Nanobody variants against a Bacillota metal-binding protein

A binder at this site has to cover exposed aromatic rings while accommodating the charged side chains between them. Burying a ring is usually favorable, but taking water away from a charge is costly unless a polar partner replaces it. The target is a metal-binding protein from Bacillota, possibly one domain of it, and the binder is a nanobody (VHH). All structures here, and every gain, loss or tie, are computed rather than measured.

Target sequence: MWHYKRKNTGERKMDFIEEAKKLGFSDAAVMKTDKLVFVPEYRVFCEENACGNYDKNPACPPESGTVEEMKERALGYENTLVLQTTQDRLMDYRKAKLAHNKLTEQFAEKMKECGKTDLLIMSAGPYKHNSCMSAYCVDAQKMADAVGMQCWTNDGKFRYFSQILFRE

Starting nanobody: EVQLVESGGGLVQAGGSLRLFCAASGFTVSNSIMAWLRQAPGKRREWVALITTGGTTRYAKSVKDRFTISRDNAKNTVSLQMNSLKPEDTAIYFCAKLDRRFPVFAISWGQGTQVTVSS

Numbering is sequential along each chain and follows no antibody scheme. At the start, the binder's CDR1 and CDR2 lie against the target helix bearing V44, F45 and E48, while CDR3 reaches target A50, Y93 and A140. The binder's framework also takes part, with L37 and W109 against target W152. Each round is compared with the baseline, the best design up to that point.

In round 1, variant T53→S + R101→E + P103→Q is predicted to roughly preserve affinity. In CDR3, E101 forms a salt bridge with target K97, where the arginine only grazed target Y93, and position 103 stays in marginal contact. In CDR2, S53 gives up the threonine's hydrogen bond to target E48, although binder T56 picks one up as the pose shifts. Gains and losses may cancel, and the starting design remains the baseline.

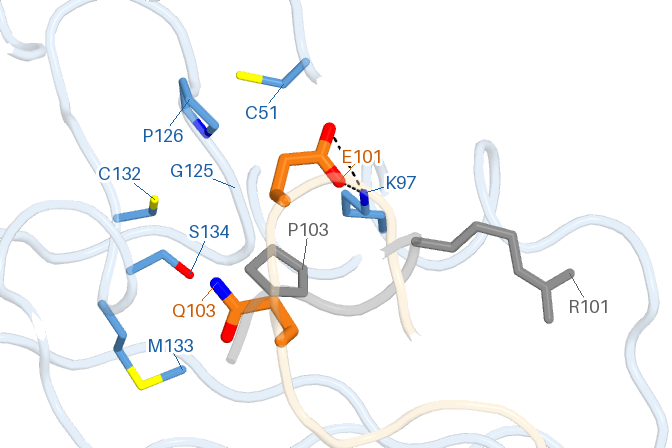
P103→Q and R101→E, with old side chains in gray, new ones in orange, and target residues including K97, M133 and S134 in blue. Each close-up shows one of several predicted models, with close polar atoms joined by dashes; the text follows the consensus of the predictions, so the two can differ.

In round 2, compared with the baseline, the binder carrying Y59→H + F102→A + V104→M shows little change in predicted affinity. In CDR3, alanine at 102 loses most of the ring's contact with target Y93, while the longer M104 reaches target Y42 and F45, where valine had no steady partner. CDR2 position 59 only brushes target E41 either way. One hydrophobic contact may simply replace another, and the changes are not kept.

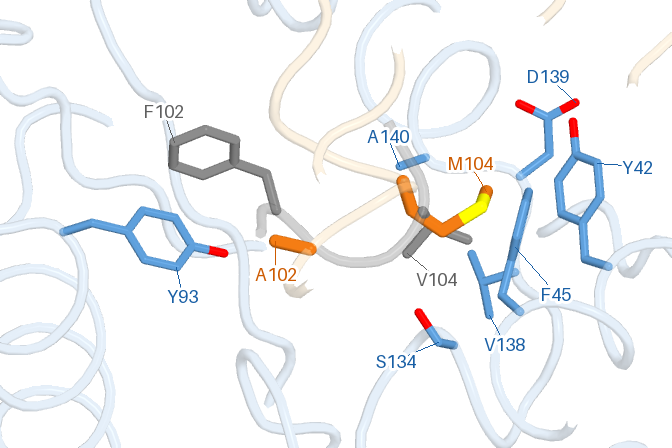
V104→M and F102→A, with target residues including Y42, F45 and Y93.

Following G54→R + R100→N + F102→Y in round 3, the complex is predicted to be more stable. The CDR3 ring at 102 moves from target Y93 to Y160, on a strand. Binder N100 has less contact with target A50 than the arginine had, and R54 in CDR2 only skims target E47 and E48. The new aromatic pairing is a plausible cause, but no single change is isolated. All three enter the baseline.

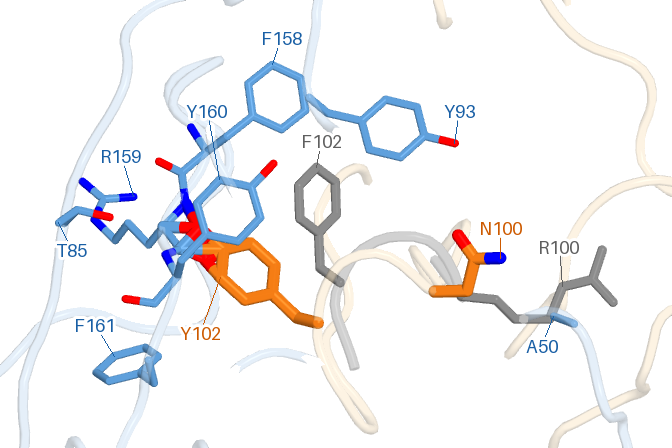
F102→Y and R100→N, with target residues including A50, Y93 and Y160.

In this binder, round 4's R101→D is predicted to boost binding. The CDR3 arginine lay against target Y93 and F158, whereas the aspartate settles against target C51 and P126 and forms a salt bridge with K97. A short acid probably suits the neighborhood of this lysine better than a long cation does. The pose also shifts, bringing framework R45 onto target W152 and breaking the bond from binder T53 to target E48. D101 is carried forward.

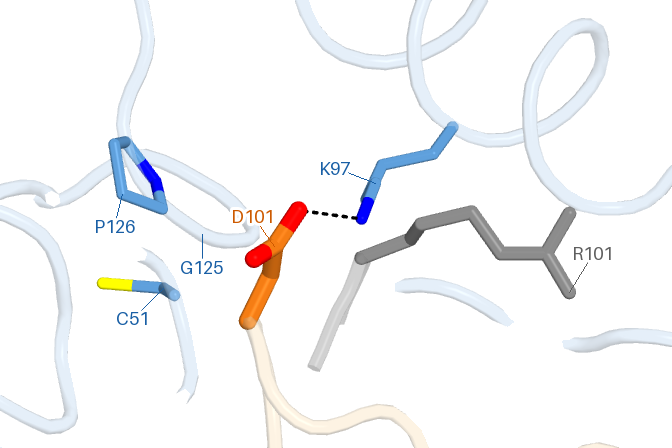
R101→D, with the old binder laid onto the new pose beside target C51, K97, G125 and P126.

Round 5 is S108→P: predicted binding deteriorates sharply versus the baseline. At the end of CDR3, serine hardly meets target R89, and proline hardly meets target T153. The pose shifts, however, and binder R44, W47 and L98 lose contacts with target M149, Q141 and W152, respectively. Proline restricts the backbone and lacks an amide hydrogen, so it may distort the base of the loop. S108 stays.

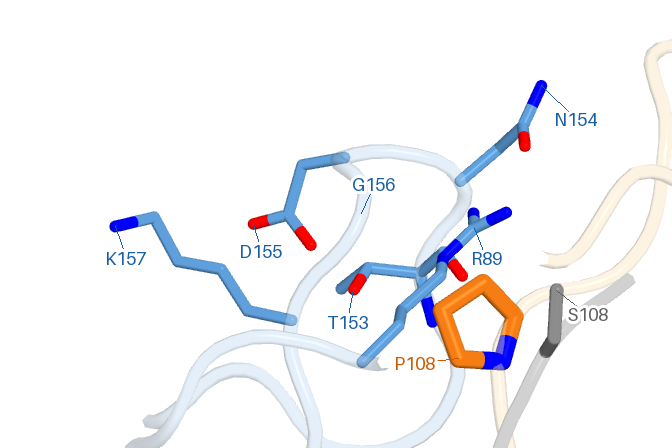
S108→P, with the old binder laid onto the new pose near target R89, T153 and N154.

In round 6, modelled binding with R54→N + I107→L worsens. In CDR2, N54 keeps the contact with target E48 and adds a hydrogen bond. In CDR3, leucine, like isoleucine, rests on target Y93 and bonds through its backbone to target R89. These local contacts do not explain the decline, though elsewhere binder L98 and F105 leave target W152 and Y93. Neither change is kept.

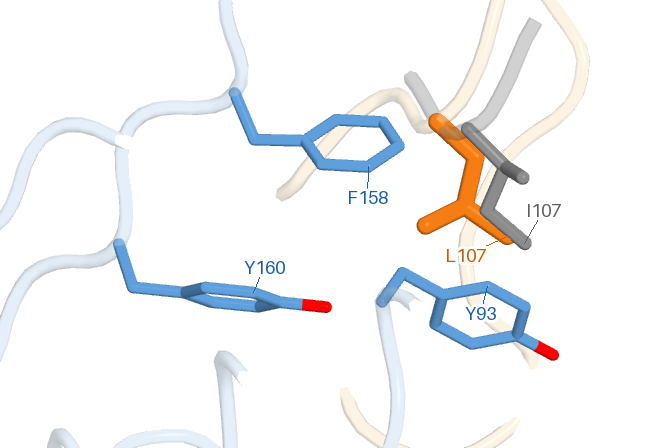
I107→L, with target Y93, F158 and Y160.

Round 7's variant, R58→H + L98→F + S108→E, is expected to leave affinity about the same. CDR2 position 58 trades a hydrogen bond to the backbone of target E41 for contact with target F45. In CDR3, F98 sits on target W152 as leucine did, and E108 gains a salt bridge with target R89. Losses elsewhere, including binder I33 against target F45, may offset the new charge pair. The baseline is unchanged.

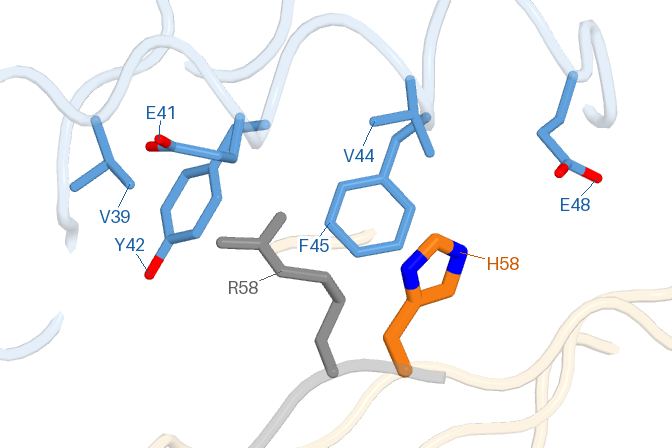
R58→H, with target residues including E41, V44 and F45.

In round 8, relative to the baseline, the binder carrying D101→N shows a loss of predicted affinity. Asparagine is nearly the same shape as aspartate and still fits against target C51 and P126, but the salt bridge with target K97 becomes a hydrogen bond. Although other contacts also move, this close comparison suggests that the negative charge itself matters. D101 is retained.

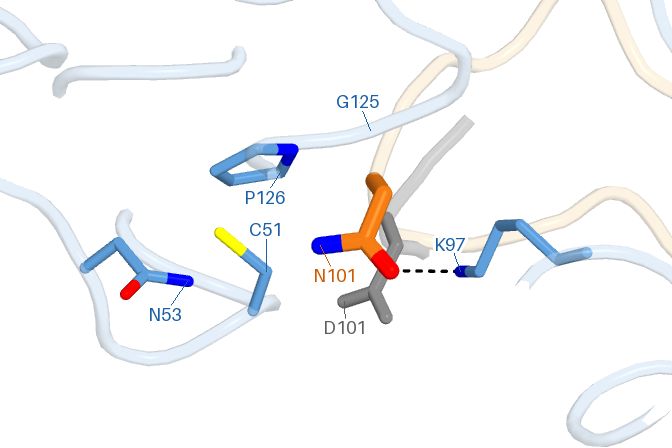
D101→N, with target residues including C51, K97 and P126.

After T53→D + N100→R in round 9, the complex is computed to be more stable. The restored CDR3 arginine keeps asparagine's contact with target A50 and adds a hydrogen bond to its backbone. In CDR2, a lightly engaged threonine becomes an acid close to target E48, a pairing that would ordinarily repel. Elsewhere, binder W47 and T52 gain contact with target Y42 and V44, while some framework hydrogen bonds are lost. This round cannot separate the two changes, and both join the baseline.

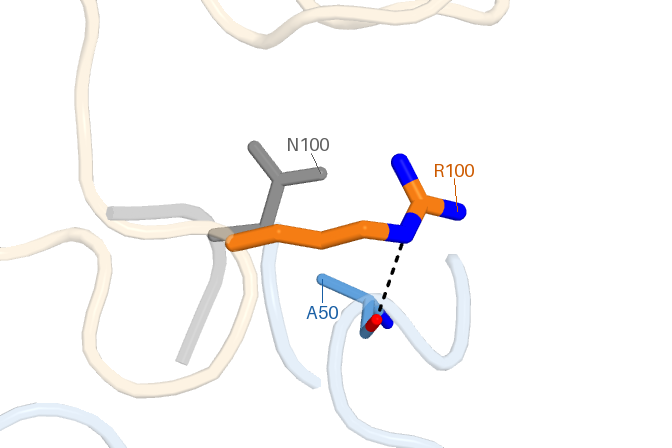
N100→R, with target A50.

In this binder, round 10's Y102→F + F105→Q does not appreciably alter predicted binding. Without its hydroxyl, the CDR3 ring at 102 loses a hydrogen bond to the backbone of target F161 and contact with C132, but stays against target A124, G125, M133 and Y160. Binder Q105 replaces broad aromatic contact with a hydrogen bond to the backbone of target R159, while still touching target Y160. The contacts do not fully explain why so little is lost. The pair is not adopted.

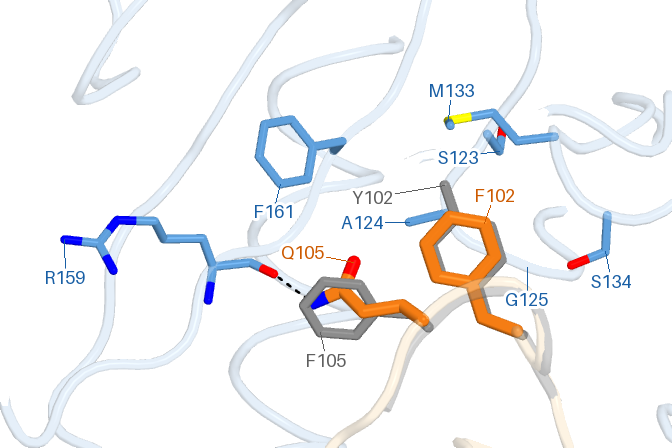
Y102→F and F105→Q, with target residues including A124, M133, R159 and F161.

Round 11 takes F105→Q alone: computed binding deteriorates versus the baseline. The phenylalanine covered target C151, R159, Y160 and F161, whereas glutamine here offers only the bond to the R159 backbone. That probably does not repay the lost packing. Alongside F102, the same glutamine kept contact with target Y160 and was tolerated, so its cost appears to depend on its neighbors. F105 stays.

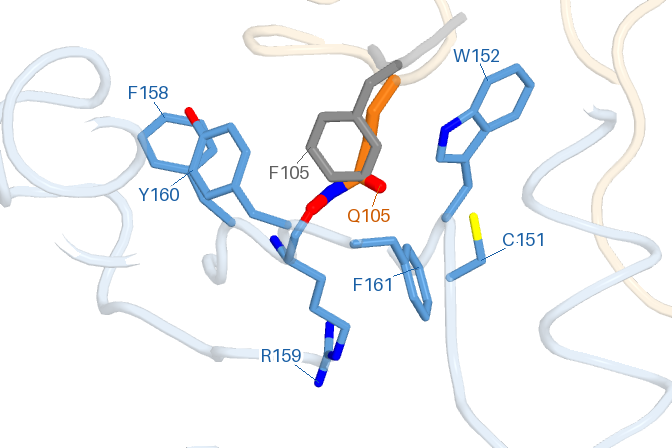
F105→Q, with target residues including C151, R159, Y160 and F161.

In round 12, predicted binding with A106→T worsens greatly. Both residues sit against target W152, so the local contact alone gives no explanation. The branched, more polar threonine may fit poorly between CDR3 and the indole ring. Farther away, binder I33 and T52 lose their hold on target F45 and V44. The baseline keeps A106.

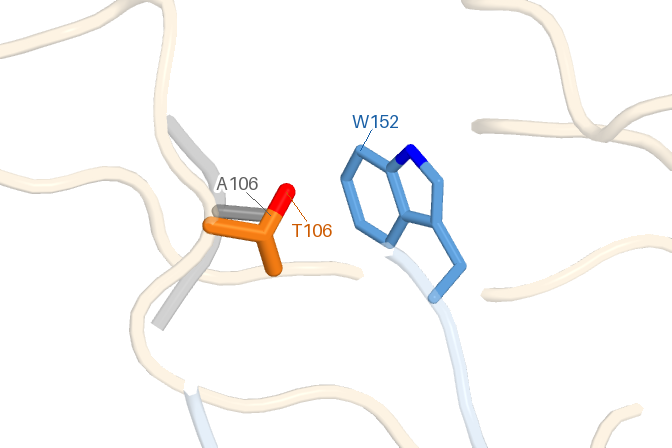
A106→T, with target W152.

In round 13, variant D53→T is predicted to lower affinity substantially. The CDR2 threonine just brushes target A50, the apparent repulsion with target E48 disappears, and binder R54 gains a salt bridge with that glutamate. Binder Y102 loses target C132, but on the whole the contacts do not account for so large a drop. Since R100 is present in both designs, the comparison shows that D53 itself contributes in this setting, and it stays.

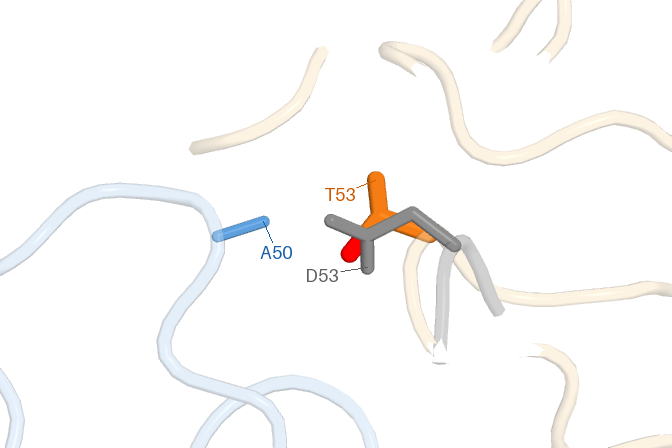
D53→T, with target A50.

In round 14, compared with the baseline, the binder carrying D99→E shows a loss of modelled affinity. Both CDR3 acids touch target Y93, form a salt bridge with target K97 and hydrogen-bond to target Y160. Glutamate also leans on the latter two, while binder Y102 and V104 lose contact with target C132 and M133. Its extra methylene may push the loop out of place. D99 is kept.

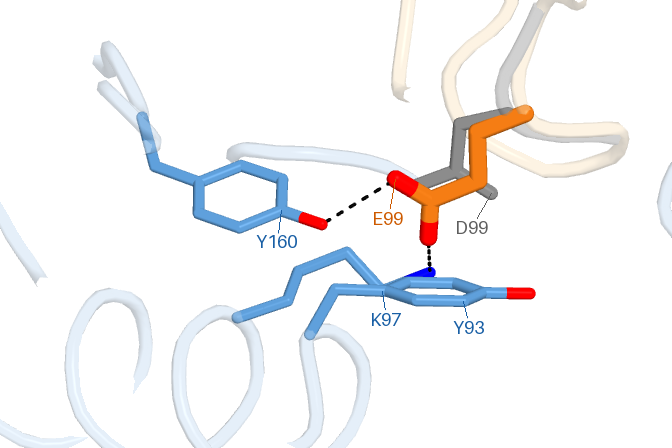
D99→E, with target Y93, K97 and Y160.

Following V104→H in round 15, the complex is expected to be less stable. Histidine keeps valine's contacts with target Y42, M133 and S134 and reaches A140, but binder Y102 and W109 lose target C132 and T153. Methionine was tolerated at this CDR3 position in an earlier combination, so the rigid, polar ring may matter more than size alone. V104 remains.

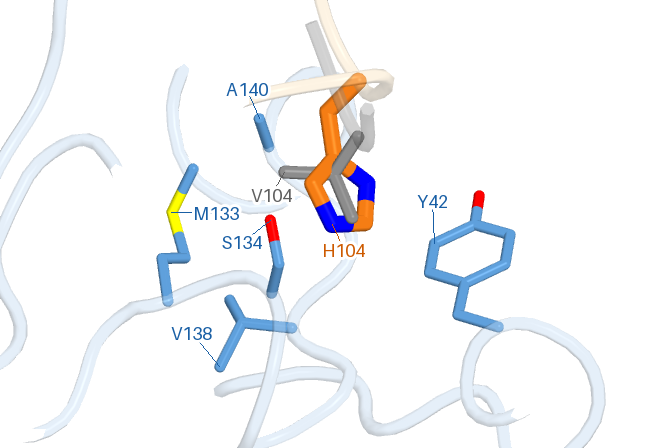
V104→H, with target residues including Y42, M133, S134 and A140.

The best design overall is the baseline from round 9, which differs from the start by T53→D + G54→R + R101→D + F102→Y. It is predicted to bind far better than the start, and its interface is modelled with confidence.

Final nanobody: EVQLVESGGGLVQAGGSLRLFCAASGFTVSNSIMAWLRQAPGKRREWVALITDRGTTRYAKSVKDRFTISRDNAKNTVSLQMNSLKPEDTAIYFCAKLDRDYPVFAISWGQGTQVTVSS

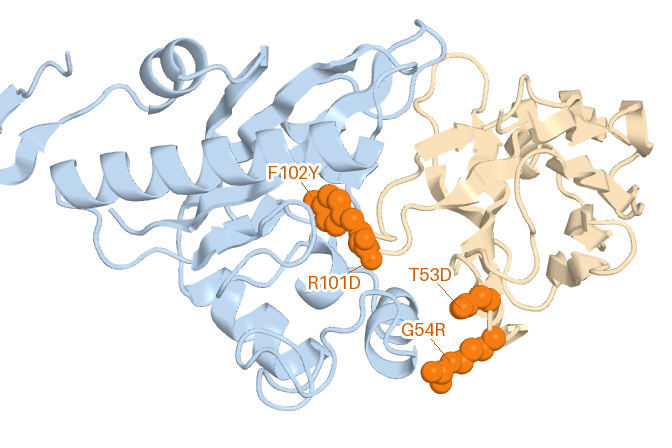
The whole final complex, with the target in pale blue, the binder in pale orange and side chains that differ from the start as orange spheres.

The predictions favor a binder whose CDR3 brings short acids, D99 and D101, to target K97, and aromatic rings at 102 and 105 to the strand around target Y160. The case for the Y102 hydroxyl is unsettled. They also favor aspartate at binder position 53 despite nearby target E48, while binder R54 and R100 make contacts whose separate value is untested. Around this core, binder I33, W47, L50 and T52 cover the target's Y42 to E48 helix, and framework L37, R45 and W109 meet target W152.

Where CDR3 lies against the target, the predictions prefer compact nonpolar side chains, with valine at 104 and alanine at 106. The changes to avoid most are proline at binder position 108 and threonine at 106 or in place of D53. Neutralizing D101, lengthening D99, placing histidine at 104, making F105→Q alone or combining R54→N with I107→L also lowers predicted affinity.